# Design review: a nanobody against ribosomal silencing factor RsfS

Target, RsfS from Thermodesulfobacteriota: MSSRVKREALATKKTVLKPEDLARLMAQLALNKKVHDLVIIDVRGLSSYADFILVASARSARHVQGVADYLEEELYRENITPLGIEGTDEGQWVLMDYGDVVFHLFFEPVREFYDIEGLWMDATRIKPEDWGLVLAEPTEEDENK

Starting nanobody, numbered sequentially along the chain: QLQLVESGGGLVQPGGSLRLSCEASGFTVGSYAMGWYRQAPGKQRELVAYIFRVGLLIYADSVKGRFTISRDNAKNTVYLQMNSLRPEDTAIYYCAKSPGPSISASKNYWGKGTPVTVSS

The predicted pose of the binder on its target:
């Protein structure tokens, strides 16, 4: 099941958003907020819950919170809402579940402790540059204020 | 008053190039997702290229490597550069302001369209 909401997919055939494109969008948004060591894991065929897993690090709990808030806000402006978000208040490990894509965002030391990536050792890793993802230069309308 | 005005369409030989422009008024193109769609006679309107607010791009498989969507926020304009045109690219091309990529295209705000014909 590549889509988390089969009934929604059956009801509309004209949507733009494929699981890979959602993963690309979420990854780019995270990179815009300068996350470290972003890993994109293709779990299609290995998981019944998601198509892609994203894992990234931030340098402080406040940085984690800022990235999570930014992703949620930007995705909401695209009318993309999560199934659930957990861990934002503490800023140690935030889980952002968007169905087809699940994002694990860690305060850097916490990431090493849990080794979430180890659960997916057999899955393909996609490097951000292979999807054309880069640190985007801020525009005047983005966030320099 | 929202408005999208497409231009740049026309008749072109196979292998040729065209650049479509979509000038917006009543809103800022950089604040919304924007798209180019096309509709050939007797067919459903289909996505060609899409640009997210944050600049990430999506292309239909049939146009990857040949078409490039871009925007110029200073001119409030979205472009579609079409290279290596083929007869199957013949269609009316529409600019659209999208409420989001998971919302049906029927909810887009559409321009009037600009016709493109690729023929010998």
């Amino acid at each position: 099941m590549s889509s988390r909401v089969k009934r929604e997919a059956l009801a509309t055939k004209k949507t733009v958003l494929k699981p890979e494109d959602l993963a690309r969008l979420m990854a780019q948004l995270a990179l815009n907020k300068k996350v470290h060591d972003l890993v994109i894991i293709d779990v299609r065929g290995l998981s019944s819950y998601a198509d892609f897993i994203l894992v990234a690090s931030a340098r402080s709990a406040r940085h984690v919170q800022g990235v999570a808030d930014y992703l949620e806000e930007e995705l909401y402006r695209e009318n993309i809402t999560p199934l659930g978000i957990e861990g934002t208040d503490e800023g140690q490990w935030v889980l952002m579940d968007y169905g087809d894509v699940v994002f694990h965002l860690f305060f850097e030391p916490v990431r090493e402790f849990y080794d979430i990536e180890g659960l997916w050792m057999d899955a393909t890793r996609i490097k951000p540059e292979d999807w054309g993802l880069v640190l985007a230069e801020p525009t005047e309308e983005d966030e320099n204020k | 008053q929202l408005q999208l005005v497409e231009s740049g369409g026309g008749l072109v030989q196979p292998g040729g190039s065209l650049r479509l422009s979509c000038e917006a008024s009543g809103f800022t193109v950089g604040s919304y997702a924007m798209g180019w769609y096309r509709q050939a006679p007797g067919k459903q309107r289909e996505l060609v290229a899409y640009i997210f607010r944050v600049g990430l791009l999506i292309y239909a498989d049939s146009v990857k490597g040949r078409f490039t969507i871009s925007r110029d926020n200073a001119k409030n304009t979205v472009y579609l550069q079409m290279n290596s045109l083929r007869p199957e690219d013949t269609a009316i091309y529409y600019c659209a302001k999208s409420p989001g990529p998971s919302i049906s295209a029927s909810k887009n705000y559409w321009g009037k369209g600009t016709p493109v014909t690729v023929s010998s």

All structures and binding outcomes here were predicted by computer rather than measured.

Trial 1. L57T replaced a CDR2 leucine whose backbone hydrogen-bonded to target Arg24. Relative to the starting design, the substitution was predicted to benefit binding, and this variant became the reference. Thr57 made the same backbone bond, so the contacts did not explain the gain.

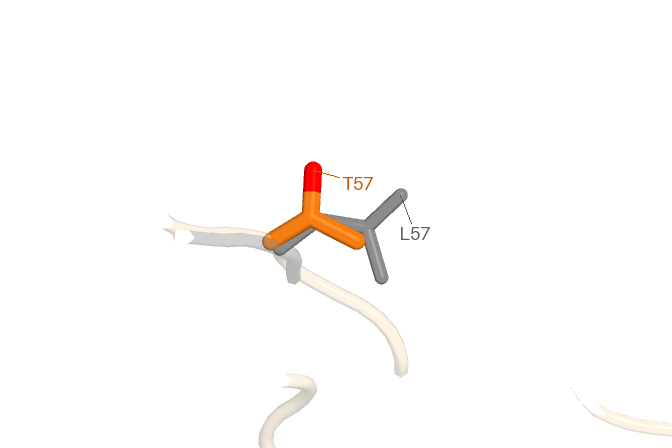
Close-up of L57T, with the old side chain gray and the new one orange; target residues, blue elsewhere, are too distant to appear. These views use one predicted model apiece and draw its polar contacts as dashes; only those that persist from model to model count as bonds in the text.

Trial 2. R53H changed a CDR2 arginine that formed a salt bridge with target Glu74 while lying against the like-charged target Arg77. The variant was flagged as probably indistinguishable from the reference and was not kept. His53 lost the salt bridge but stayed against Arg77 and hydrogen-bonded to it. The new bond and the relief of repulsion may have offset the lost attraction.

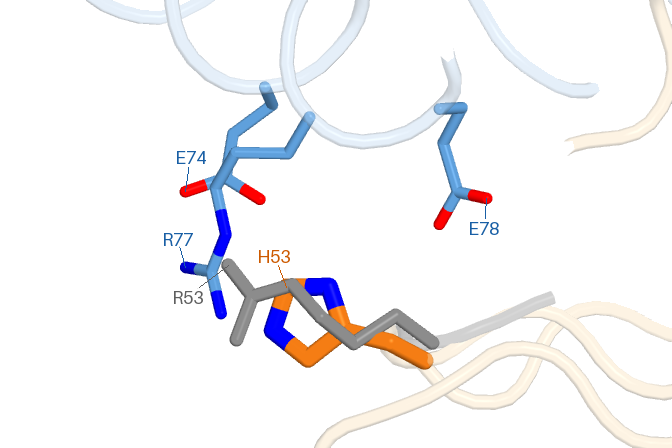
R53H beside target Glu74, Arg77 and Glu78.

Trial 3. R53F, L56E and I58W were combined in CDR2, where Arg53 had paired with target Glu74, Leu56 had rested on target Arg24 and Leu25, and Ile58 had touched target Asp21. Predicted binding went down sharply, and the reference stood. The model could not place the binder reliably. Putting a charge beside the hydrophobic Leu25 may have been costly, but its effect could not be separated from the other changes.

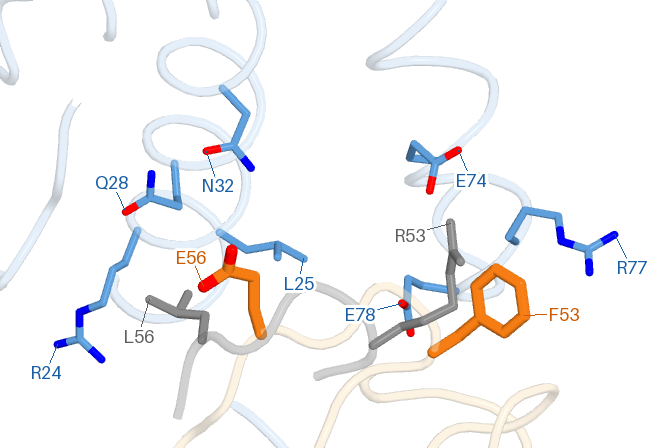
R53F and L56E with target residues including Arg24, Leu25, Glu74 and Arg77.

Trial 4. L56W, P99N and I103Q altered the leucine lying on target Arg24 and Leu25, along with CDR3 residues that met target Asn79: Pro99 through a backbone hydrogen bond and Ile103 through packing. Modeling suggested that the binder lost much of its affinity, and the set was dropped. No dependable bound structure emerged to show which substitution was responsible.

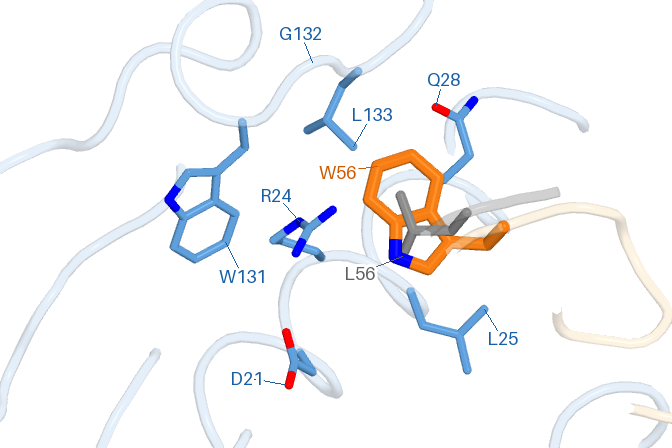
L56W among target Asp21, Arg24, Leu25, Gln28 and Leu133.

Trial 5. Y50A, I58F and S102T came together. Binder Tyr50 had leaned on target Val16 and Ile58 on target Asp21, while Ser102 only grazed target Thr15, Asn79 and Ile80. The combination was predicted to be highly detrimental to binding and was set aside. Its binding orientation was uncertain, so the loss could not be traced to particular contacts.

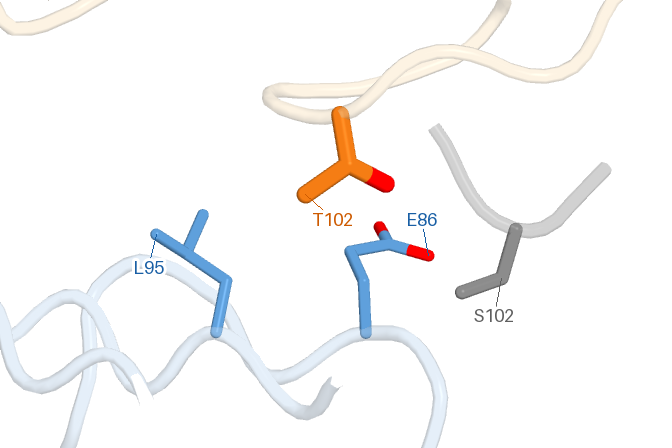
S102T with target Glu86 and Leu95, the old binder overlaid on the new pose.

Trial 6. Y50N, P99R and S106Y replaced the tyrosine on target Val16, the proline bonded to target Asn79, and a CDR3 serine with no persistent target contact. The model flagged the variant as probably looser than the reference, which was retained. The binder shifted: Arg99 lay against Asn79, but neither Asn50 nor Tyr106 found a stable partner. Binder Pro101 also left target Glu78, and Ile103 left Asn79, suggesting that the cost came partly from unseating CDR3.

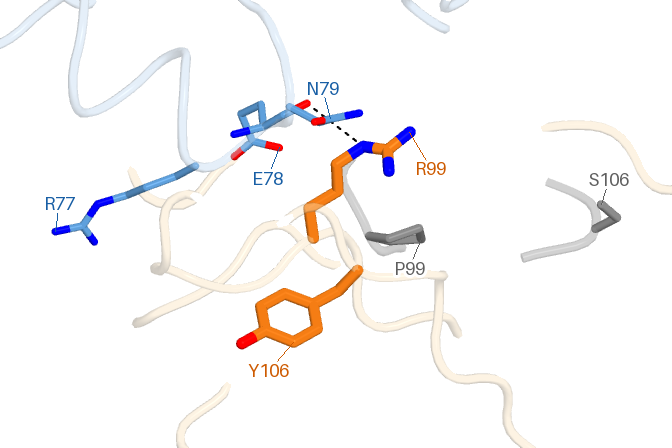
P99R and S106Y with target Arg77, Glu78 and Asn79.

Trial 7. P101I exchanged the CDR3 proline nestled against target Val16, Leu17, Glu78 and Ile80. Predicted binding went up substantially, and the substitution joined L57T in the reference. Ile101 packed against target Thr15, Leu17 and Ile80, and its backbone hydrogen-bonded to Glu78. That glutamate also gained a hydrogen bond from binder Tyr50 and a backbone-to-backbone bond with binder Ser102. Isoleucine probably suited the site because it remained hydrophobic while supplying the backbone NH and conformational freedom that proline lacks.

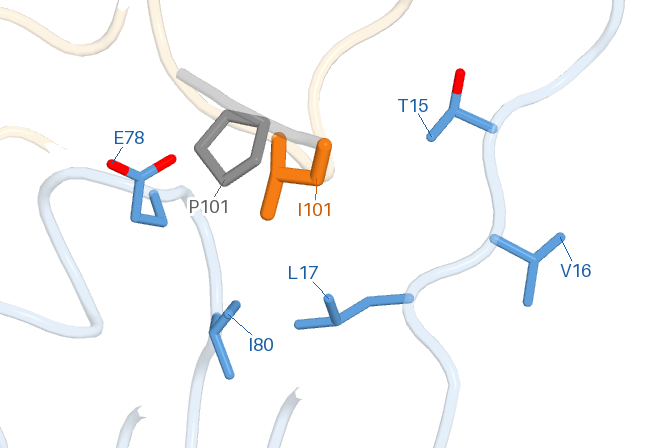
P101I among target Thr15, Val16, Leu17, Glu78 and Ile80.

Trial 8. L56G removed the binder side chain that covered target Arg24 and Leu25. Modeling suggested a large loss of affinity, so Leu56 stayed. No convincing complex was obtained. Glycine presumably left this patch of the target helix uncovered, and it may also have made CDR2 more flexible.

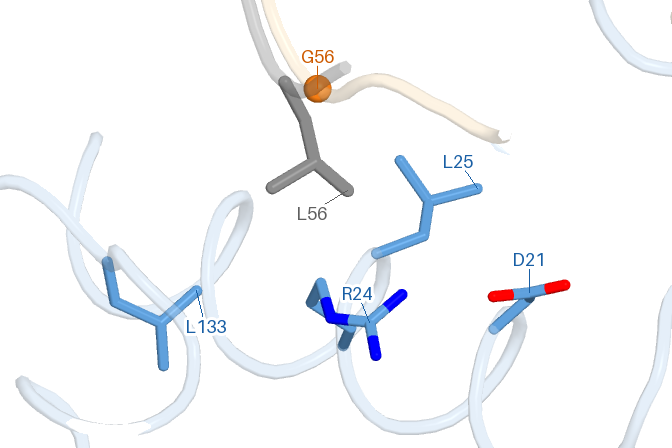
L56G near target Asp21, Arg24, Leu25 and Leu133.

Trial 9. Y50R, V54W and L56W changed CDR2, where Tyr50 had hydrogen-bonded to target Glu78, Val54 had touched target Leu29, and Leu56 had sat on target Arg24 and Leu25. Together they were expected to be severely detrimental to binding, and none was adopted. The model did not settle on a bound arrangement. The tryptophans may have crowded the helix, although replacing Tyr50 could also have contributed.

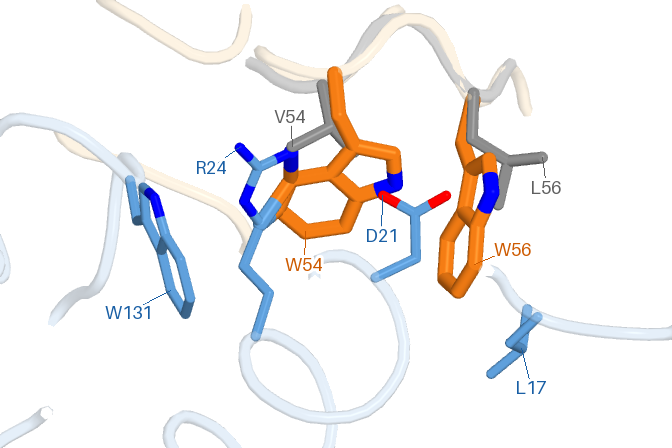
L56W and V54W with target Leu17, Asp21, Arg24 and Trp131, the old binder overlaid on the new pose.

Trial 10. L56Y put an aromatic ring in place of the leucine against target Arg24 and Leu25. The prediction flagged it as probably far looser than the reference, and it was discarded. Tyr56 reached the same residues, but the binder moved and its Thr57 lost the backbone bond to Arg24. The larger ring apparently fitted only by displacing the neighboring backbone.

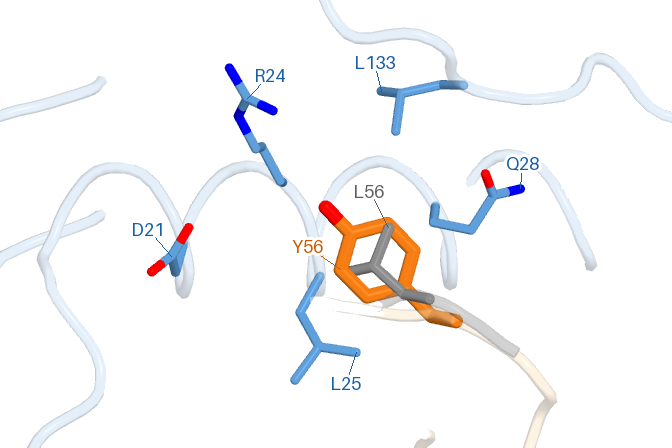
L56Y beside target Asp21, Arg24, Leu25, Gln28 and Leu133.

Trial 11. F52I, I101E and S102D were made together. Binder Phe52 had contacted target Leu25 and Glu78, Ile101 had packed against target Thr15, Leu17 and Ile80, and Ser102 had touched target Asn79; both CDR3 backbones had bonded to Glu78. Computed binding fell steeply, leaving the reference unchanged. There was no trustworthy structure to inspect. Placing acidic side chains near Glu78 and giving up hydrophobic packing were plausible causes, but neither was tested alone.

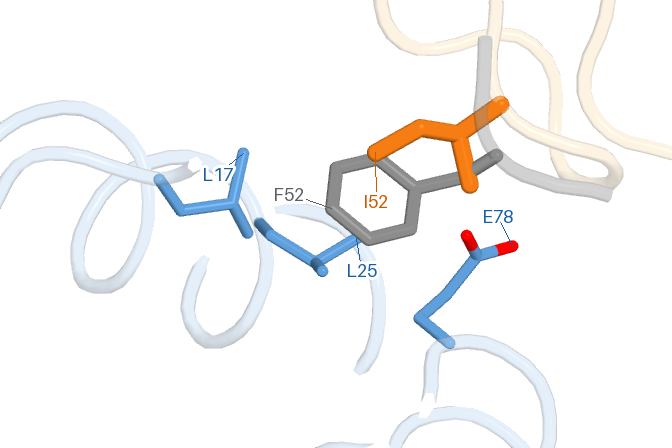
F52I with target Leu17, Leu25 and Glu78.

Trial 12. V54H replaced the small CDR2 side chain resting on target Leu29. Modeling suggested that affinity dropped greatly, and Val54 was kept. His54 hydrogen-bonded to target Tyr70 and Glu74 in a shifted complex. Despite some new packing elsewhere, binder Ile101 and Ser102 lost their backbone bonds to target Glu78, and Ile101 came away from target Ile80. The new polar contacts seemed a poor exchange for the Leu29 packing and the seating of CDR3.

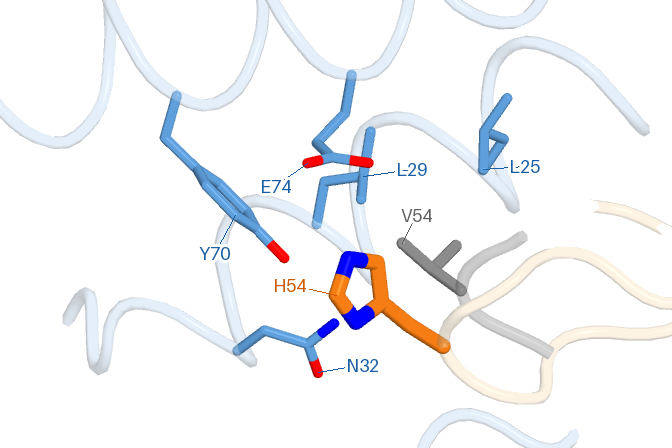
V54H among target Leu25, Leu29, Asn32, Tyr70 and Glu74.

Trial 13. A33Y enlarged a CDR1 alanine that only brushed target Glu78. It was predicted to be strongly detrimental relative to the reference and was not carried forward. Tyr33 packed against Glu78 and hydrogen-bonded to it, while binder Tyr50 lost its own bond there. Binder Ser102 traded its backbone pairing with Glu78 for a side-chain bond, and Ile101 lost target Ile80. The added tyrosine probably competed for a residue that was already well engaged.

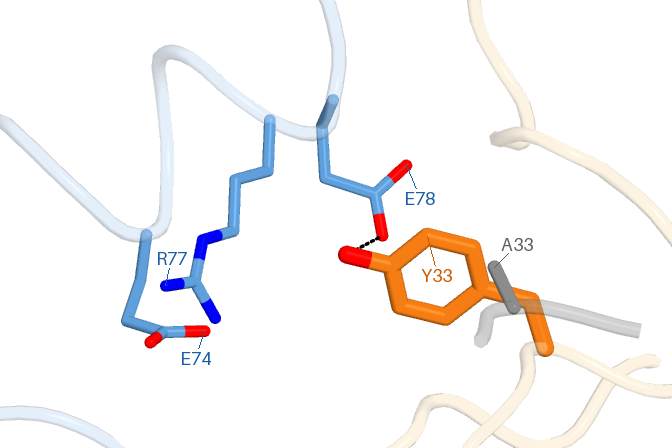
A33Y beside target Glu74, Arg77 and Glu78.

Trial 14. P99Q, S102Q and S106D all lay in CDR3. In the reference, Pro99 just skimmed target Arg77, Ser102 paired with the backbone of target Glu78 and touched target Asn79, and Ser106 had no lasting partner. The model flagged the set as probably tighter, and it became the reference. Gln99 made a backbone hydrogen bond to Asn79, Gln102 kept the serine's contacts and reached target Ile80, and Asp106 lightly touched target Thr12. Binder Ile101 gave up Ile80 but gained backbone pairing with Glu78, against which binder Tyr50 now packed. A closer fit around this stretch of the target may have helped, though no single substitution could be credited.

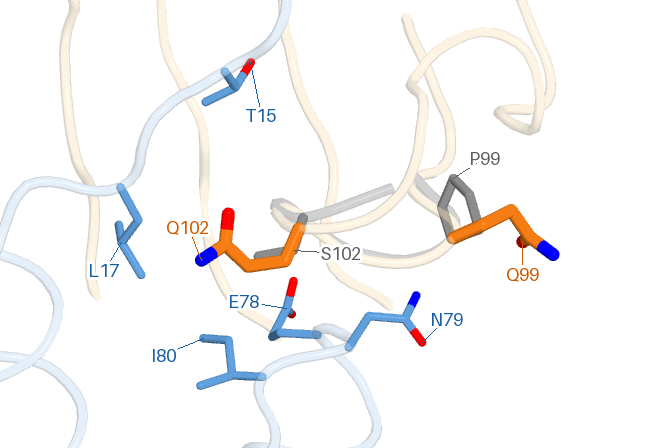
S102Q and P99Q with target Thr15, Leu17, Glu78, Asn79 and Ile80.

Trial 15. L56V shortened the leucine on target Arg24 and Leu25. Predicted binding stayed about level, and the reference kept Leu56. Val56 held on to Leu25 and met target Gln28 instead of Arg24, while binder Gln102 lost its contact with target Ile80. Alongside the glycine and tyrosine results, this suggested that the position needed a moderately sized aliphatic side chain, with some latitude in shape.

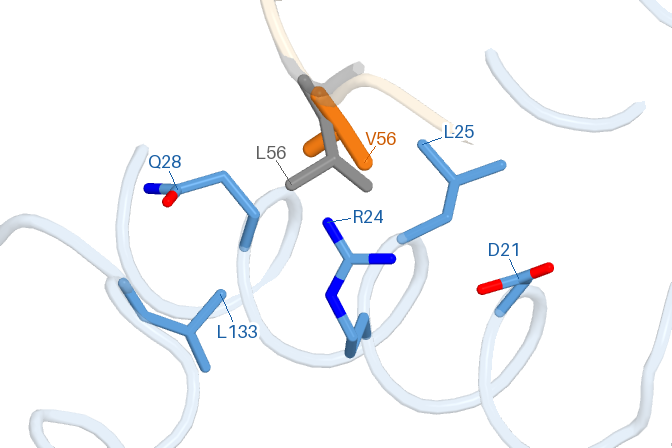
L56V near target Asp21, Arg24, Leu25, Gln28 and Leu133.

Trial 16. F52L, V54F and I103P replaced the phenylalanine on target Leu25 and Glu78, the valine on target Leu29, and the isoleucine on target Asn79. Modeling suggested a major loss of affinity, and the reference remained. The binder was repositioned, with none of the new residues in sustained contact. Binder Arg53, Ile58 and Ile101 also lost their packing against target Arg77, Asp21 and Thr15, respectively. All the replacements were nonpolar, so shape probably mattered, though their individual effects were unresolved.

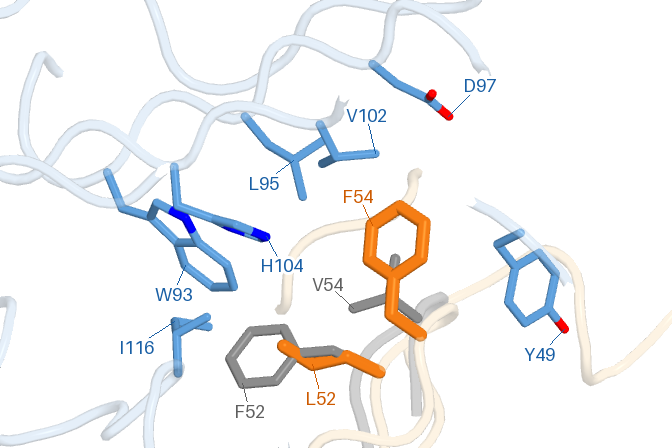
V54F and F52L with target residues including Tyr49, Trp93 and Leu95, the old binder overlaid on the new pose.

The best design overall came from trial 14. It carried L57T, P99Q, P101I, S102Q and S106D, had a confidently modeled interface, and was predicted to bind far better than the start.

Final sequence: QLQLVESGGGLVQPGGSLRLSCEASGFTVGSYAMGWYRQAPGKQRELVAYIFRVGLTIYADSVKGRFTISRDNAKNTVYLQMNSLRPEDTAIYYCAKSQGIQISADKNYWGKGTPVTVSS

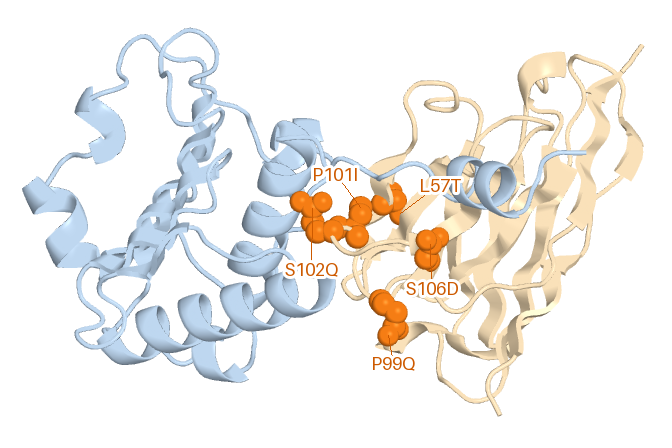
The final complex, with the target pale blue, the binder pale orange and the side chains that differ from the start shown as orange spheres.

The predictions favored a binder that held the target helix from Asp21 to Leu29 with nonpolar CDR2 side chains. Binder position 56 did best with leucine or valine, and position 54 with valine. Phe52 and Ile58 completed this surface, although neither was varied alone. Threonine was preferred to leucine at 57, while 53 accepted arginine or histidine opposite target Glu74 and Arg77. Framework contacts, including binder Arg45 along target Ala11 to Lys13 and binder Asp61 with target Lys18, appeared in the final model but went untested.

The other anchor was target Glu78 to Ile80, together with nearby Thr15 and Leu17. Here the predictions favored hydrophobic isoleucine over proline at binder position 101, a CDR3 backbone able to pair with Glu78, and Tyr50 positioned to hydrogen-bond to that glutamate. Gln99, Gln102 and Asp106 were favored as a set. The predictions argued against glycine or aromatic bulk at binder position 56, larger residues at 54 and tyrosine at 33, and more tentatively against acidic residues at 101 and 102. Above all, they disfavored new side-chain contacts made at the expense of the backbone hydrogen bonds to target Arg24 and Glu78.